A helical minibinder against a bacterial orphan protein

The binder covers a mostly helical surface of an orphan protein from bacteria, where leucines and alanines lie among amide and charged side chains. The target sequence shown may be a single domain of the protein.

Target: MATIQRQLVNLEILAEDLNSLSSGQYEGEQHIRLIEEYKEALEHLSVSAKPETESGFKKRLTTSTLAHVLESKQMIGVHLKLIGYVLTFWDANKKANEILDTNFGESADKRLELLQVKAIRAKAQLKTVAHAMGQADYQKFIDLLNLRDAQWQWNVLLSRY

The binder is an 80-residue miniprotein that meets this surface mainly through helix 4, with further contacts from helices 1 and 3.

Starting design: MSEEEAKEEAFETLKRLLEEDFPEEEAERIAEKLLPIIVSDEKIWKRVKKRAKEADTEKGARYLAMSLYFLINLYLKKVQ

In silico complex, binder last:
Amino acid sequence: MATIQRQLVNLEILAEDLNSLSSGQYEGEQHIRLIEEYKEALEHLSVSAKPETESGFKKRLTTSTLAHVLESKQMIGVHLKLIGYVLTFWDANKKANEILDTNFGESADKRLELLQVKAIRAKAQLKTVAHAMGQADYQKFIDLLNLRDAQWQWNVLLSRY
Amino acid sequence: MSEEEAKEEAFETLKRLLEEDFPEEEAERIAEKLLPIIVSDEKIWKRVKKRAKEADTEKGARYLAMSLYFLINLYLKKVQ
């Protein structure tokens, strides 16, 4: 009970920090770090959400600003998958743009090909989960982690057409 | 390949890549906004232009598309 409440407070603080980022910090090192910290905290909450503590978990969740987003242990799992794909996509893009900025030639091109495969795969996996989740629940995930300005998330929303 | 030809090759490649996620008319409008951003960065444009010169080969066309794919991912939010 106290552990779940502390975990929820920690997640709320991290979500608030995520939504306090300046425009220059979006998709940068601080945004990535906060997402990673949020992911770790969410993993801890997922482990704590056992069946025998579920009534206490639901009570704590209904008093949390996260209650409308993290509705169940299953939804927590969906968020953990989406975060993993987001981080993979960002890492591939960051590394690729570092190569484009500093390097040229055939060895760099091979590395870029591998990074493109990772980025395309992560985006495809994210689109699959987002479509299964539904637009409303996916938008809550986007808003919670302050991903509204991430260009590939907009591509997922538009490509539903 | 001239400067103009390189810009045209980059534009067409941007448009094709964007058409995977956007309707044709929207992809064209986005590409029209992205190209000036890419061209205005001297270091980036020099590299993209080099790859555009090679785009009449299958390998060169793939390298151009690969480079622009990541630049789209980097700059798309600036033209929304």
């Amino acid at each position: 009970m106290a552990t779940i409440q502390r975990q929820l407070v920690n997640l709320e603080i991290l979500a608030e920090d995520l939504n306090s980022l300046s425009s220059g910090q979006y998709e940068g090192e601080q945004h990535i770090r906060l997402i990673e910290e949020y992911k770790e905290a969410l993993e801890h909450l997922s482990v704590s959400a056992k069946p025998e503590t579920e009534s206490g978990f639901k009570k704590r969740l209904t008093t949390s600003t996260l209650a409308h987003v993290l509705e169940s242990k299953q939804m927590i799992g969906v968020h953990l998958k989406l975060i993993g794909y987001v981080l993979t996509f960002w890492d591939a893009n960051k590394k690729a743009n570092e190569i484009l900025d500093t390097n040229f030639g055939e060895s760099a091109d091979k590395r870029l090909e591998l990074l493109q495969v990772k980025a395309i795969r992560a985006k495809a996996q994210l689109k699959t989960v987002a479509h299964a989740m539904g637009q409303a629940d996916y938008q809550k995930f986007i808003d919670l982690l302050n991903l509204r300005d991430a260009q590939w998330q907009w591509n997922v929303l538009l490509s539903r057409y | 390949m001239s400067e103009e030809e390189a810009k045209e090759e980059a534009f067409e490649t941007l448009k094709r890549l964007l058409e995977e996620d956007f309707p044709e008319e929207e992809a064209e409008r986005i590409a029209e906004k992205l190209l000036p951003i890419i061209v205005s960065d001297e270091k980036i444009w020099k590299r993209v232009k080099k790859r555009a010169k090679e785009a009449d080969t299958e390998k060169g066309a793939r390298y151009l598309a690969m480079s622009l794919y990541f630049l789209i991912n980097l700059y798309l939010k600036k033209v929304q």

All structures and binding effects described here are computed, not measured. Each candidate is made from, and compared with, the best design so far, called the reference.

The first candidate carries L74K, replacing a helix 4 leucine that rests against target N97. The mutation is predicted to improve binding, and the candidate becomes the reference. Lysine keeps the contact with N97, while binder I44 now meets target L100. A polar, positive side chain probably suits this spot, near the acidic target D101, better than leucine does.

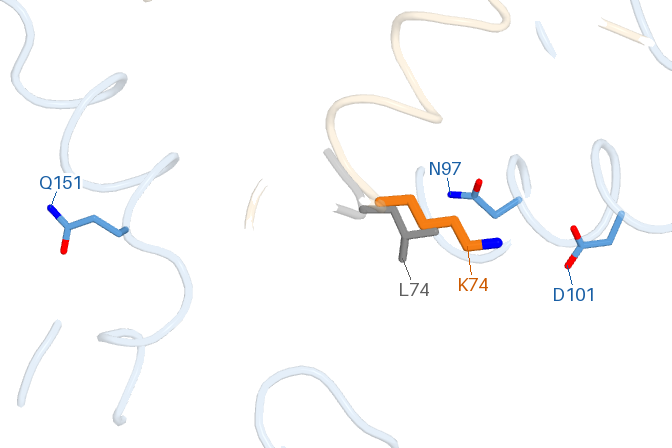
L74K beside target N97, D101 and Q151, with the old side chain in gray, the new one in orange and target residues in blue. In every panel, a dashed line is a polar contact in that particular model; the description keeps to bonds found in a majority of the models.

M66L alters a helix 4 methionine lying against target D109, L112, E113 and Q116. Modelling suggests essentially unchanged binding, so the reference stays. Leucine retains all these neighbors except D109, which implies that methionine's longer reach adds little.

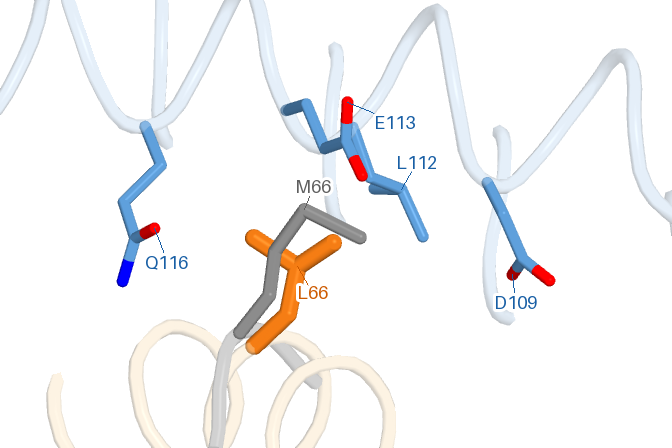
M66L with target D109, L112, E113 and Q116.

The next candidate pairs F70T with K74R in helix 4. Binder F70 sits among target N93, A96, L112, L115 and Q116, and K74 touches target N97. Together, the mutations give a predicted affinity that is severely compromised, and the pair is dropped. Threonine contacts target A96, N97 and L100 and hydrogen-bonds to Q116, but reaches neither L112 nor L115. Arginine forms a hydrogen bond to target N97 and a salt bridge with D101. The lost ring is a plausible cause, although this candidate cannot separate the two effects.

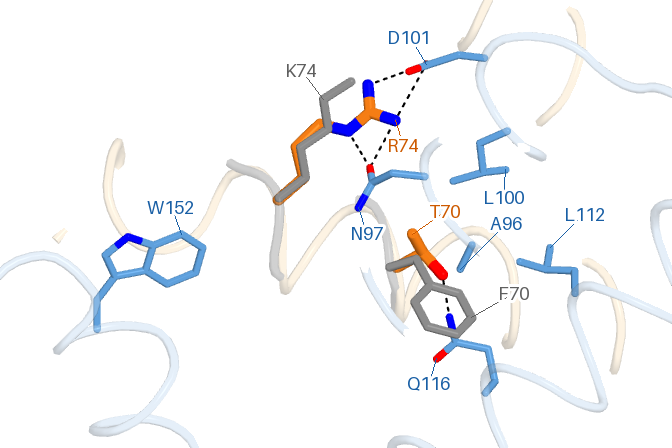
F70T and K74R with target A96, N97, L100, D101, L112 and Q116.

Another pairing joins S67T, at a helix 4 serine that only grazes target L100, with K74R, at the lysine beside target N97. These mutations are expected to make the binder more potent, and both enter the reference. Threonine still only grazes L100, whereas arginine lies along N97, hydrogen-bonds to its side chain and backbone, and forms a salt bridge with target D101. The contacts point toward arginine, whose guanidinium group can serve several acceptors at once, but neither mutation is tested alone.

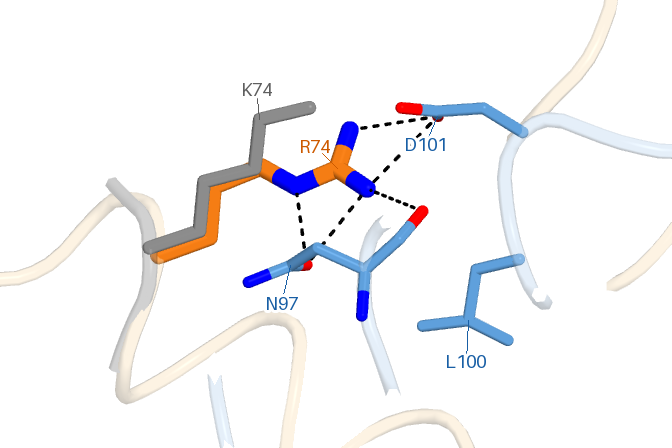
K74R with target N97, L100 and D101.

Consider T67I, which replaces the threonine at the fringe of target L100 and is predicted to leave binding much as it is. The reference keeps threonine. Isoleucine does settle against L100, but this extra hydrophobic contact apparently brings no net benefit.

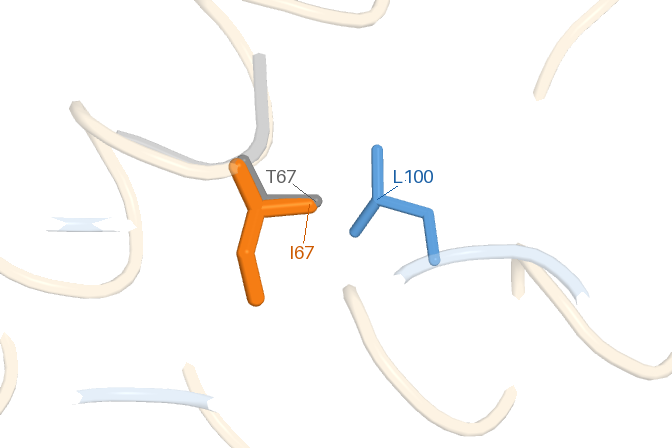
T67I beside target L100.

F70R and K77E come together in helix 4. The first replaces the ring lodged by target A96, L112 and L115. The second replaces a lysine that forms salt bridges with target E27 and D149 and leans on W152. The calculation suggests far poorer binding, and neither is kept. The candidate cannot be placed reliably on the target, so its contacts are unknown. A charge in a largely nonpolar hollow and an acid facing other acids could each be costly.

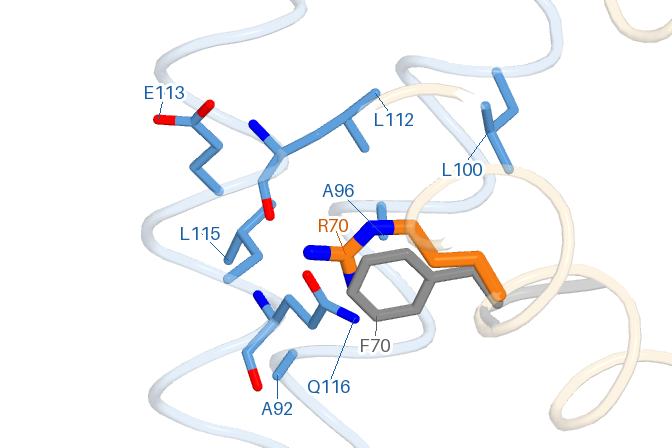
F70R, laid onto the pose of the reference, with target A92, A96, L100, L112, L115 and Q116.

M66A shortens the binder methionine that spans target D109, L112, E113 and Q116. The mutation gives an improved computed affinity and is carried forward. Alanine touches just L112 and E113, but contacts appear nearby: binder R62 with target E113, binder Y63 with target E106, and binder F70 with target A119. Since leucine behaves like methionine here, a much smaller side chain may be what lets helix 4 seat more closely.

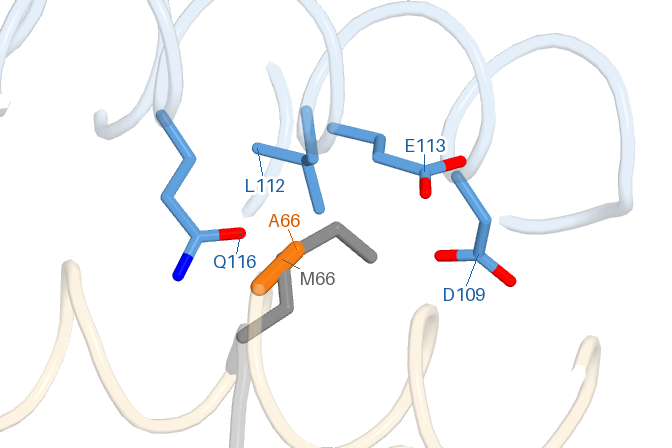
M66A with target D109, L112, E113 and Q116.

K77M removes the charge from the binder lysine that pairs with target D149 and lies against W152. It is expected to render the binder less potent than the reference, and lysine stays. Methionine makes only glancing contact with target D149 and A150. Although binder R74 gains a hydrogen bond to the backbone of target N97, the loss of the salt bridge and the tryptophan contact probably matters more.

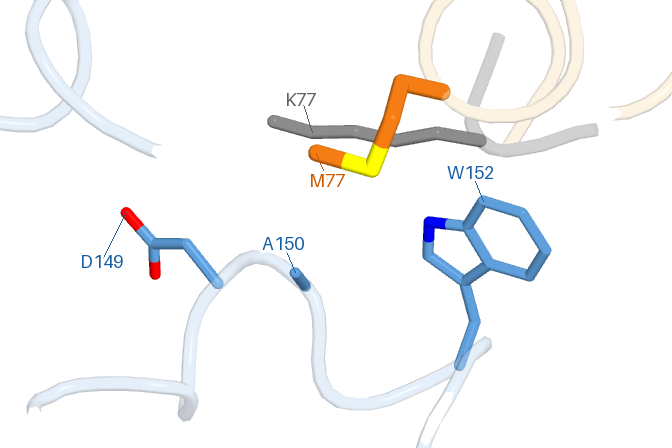
K77M with target D149, A150 and W152.

Now consider F70I, at the binder ring surrounded by target N93, A96, L112, L115, Q116 and A119. It is predicted to worsen binding and is set aside. Isoleucine reaches only target A96 and N97. Binder A66 shifts from target L112 to Q116, and binder R47 gains a hydrogen bond to the backbone of target L100. Hydrophobicity alone seems insufficient, since a short, branched side chain cannot span the hollow as the ring does.

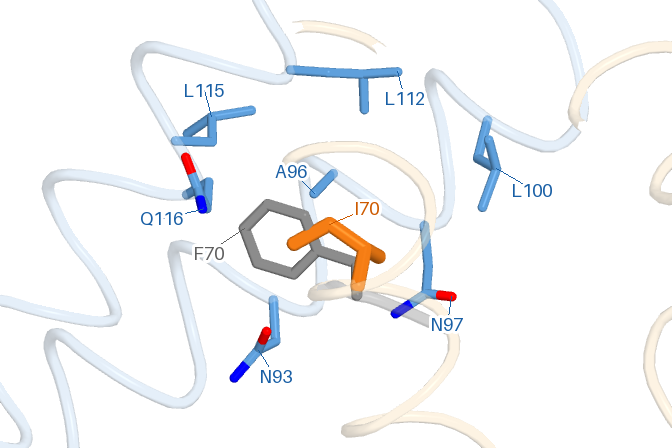
F70I with target N93, A96, N97, L112, L115 and Q116.

R74Y exchanges the binder arginine that hydrogen-bonds to target N97 and pairs with D101. Modelling suggests poorer binding, so arginine remains. Tyrosine only brushes N97 and cannot form the salt bridge. Taken with the advantage of lysine over leucine, this argues that the site prefers a flexible, positively charged side chain.

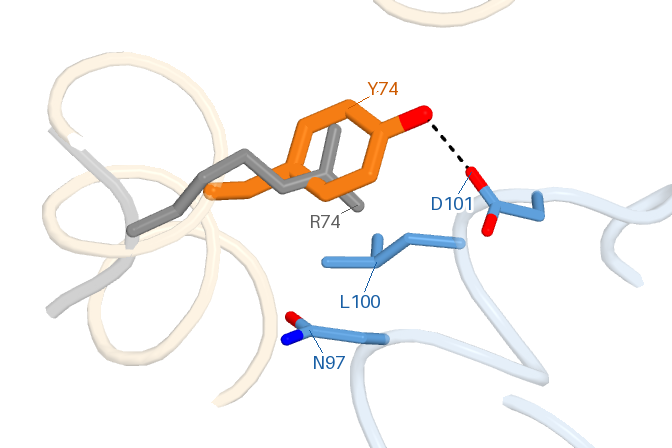
R74Y with target N97, L100 and D101.

F70Y adds a hydroxyl to the binder ring that reaches from target N93 and A96 across to L112, L115, Q116 and A119. The resulting predicted affinity is greatly reduced, and the reference stands. Tyrosine hydrogen-bonds to the backbone of L115 and Q116 but loses touch with L112 and A119. The hollow probably has little room for the hydroxyl, and the new bonds may not repay the cost of stripping water from it.

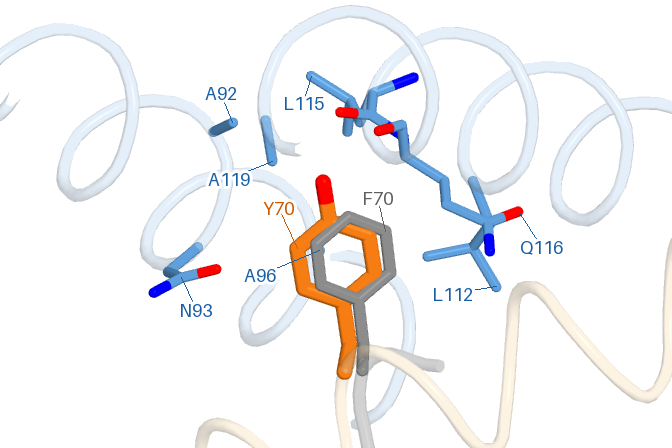
F70Y with target N93, A96, L112, L115, Q116 and A119.

L76W enlarges a helix 4 leucine that rests on target W152. In the prediction it makes the binder less potent, and it is not retained. Tryptophan still meets W152, while elsewhere binder F22 gains contact with target V156 and binder D21 loses its salt bridge with target K127. The added bulk may nudge the binder enough to disturb that pairing on helix 1.

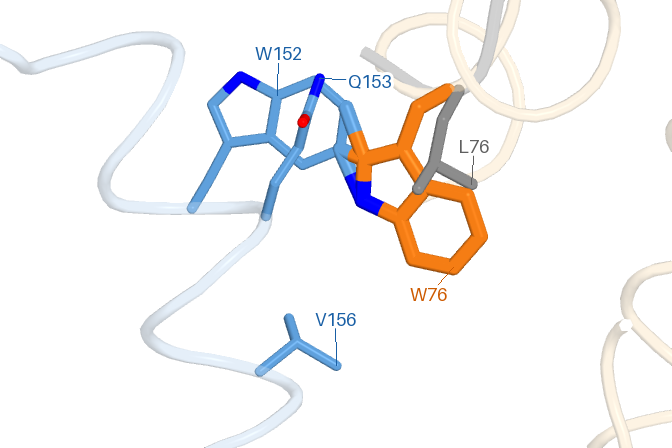
L76W with target W152, Q153 and V156.

On helix 3, consider R51N, which replaces an arginine salt-bridged to target D109 and is predicted to leave binding about the same. The reference is unchanged. Asparagine hydrogen-bonds to D109, binder A66 picks up target Q116, and binder R74 bonds to the backbone of target N97. A neutral polar partner appears adequate here, perhaps because binder R47 also pairs with D109 in the reference.

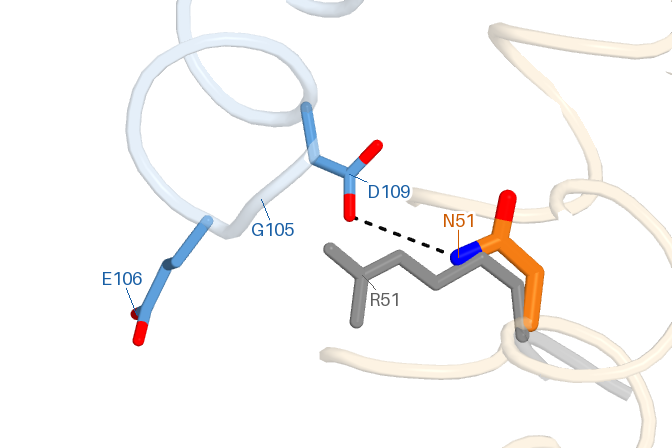
R51N with target G105, E106 and D109.

F70N puts a small amide in place of the binder ring that fills the hollow around target A96, L112, L115 and A119. The calculation points to poorer binding, and phenylalanine stays. Asparagine touches A96 and hydrogen-bonds to the backbone of L112. Binder R74 gains contacts with target N97 and L100, but binder K77 leaves target W152. Again, a hydrogen bond seems a poor substitute for a well-fitted ring.

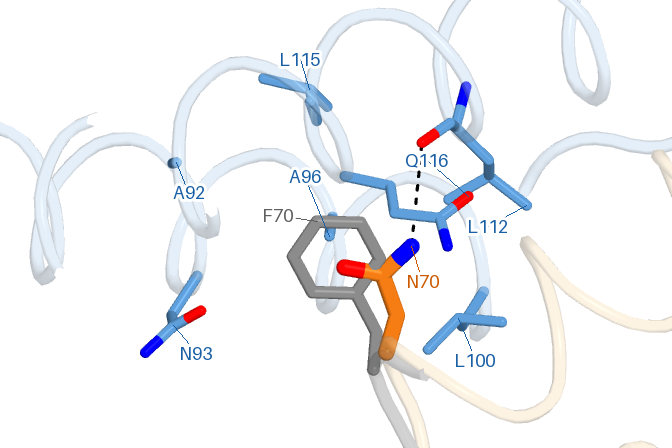
F70N with target N93, A96, L100, L112, L115 and Q116.

Y69L replaces a helix 4 tyrosine that lies across target Q116, A119 and I120. The mutation is expected to leave the binder less potent than the reference and is not adopted. Leucine holds Q116 and I120 but misses A119, while binder F22 meets target V156 and binder A66 meets target Q116. The broad aromatic face probably covers this stretch of helix better.

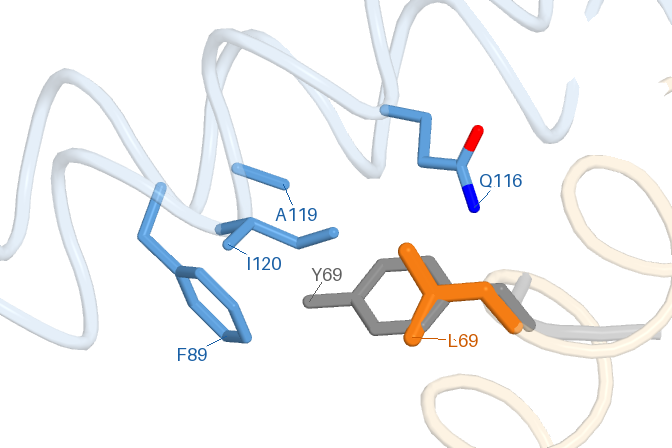
Y69L with target F89, Q116, A119 and I120.

The best design of the series is the M66A candidate, which differs from the start by M66A, S67T and L74R. Its predicted binding is far better than that of the starting design, and its interface is modelled with confidence.

Final design: MSEEEAKEEAFETLKRLLEEDFPEEEAERIAEKLLPIIVSDEKIWKRVKKRAKEADTEKGARYLAATLYFLINRYLKKVQ

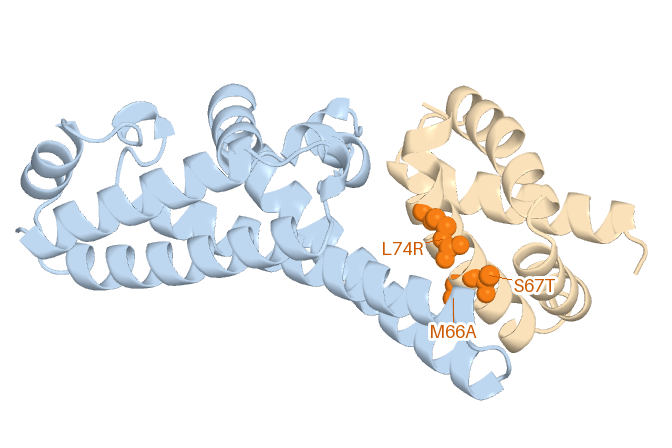
The final complex, with the target in pale blue, the binder in pale orange and the side chains that differ from the start as orange spheres.

Against this target, the predictions favor an interface built around F70 on binder helix 4. Every candidate that replaces this phenylalanine fares worse, and even tyrosine is strongly disfavored. Beside it, they favor alanine over methionine or leucine at position 66, and tyrosine over leucine at 69. Positive side chains suit positions 74 and 77, with arginine facing target N97 and D101 and lysine facing target D149 and W152. Binder D21, R47, K59 and R62 add salt bridges in the model, though none is tested by mutation. Position 51 tolerates asparagine, and position 67 takes threonine or isoleucine about equally well.

The changes to avoid, as predicted, are a smaller or more polar residue at 70, loss of positive charge at 74 or 77, and the bulk of tryptophan at 76. What the surface appears to want is a closely seated helix with a snug phenyl ring at its center and complementary charges around it.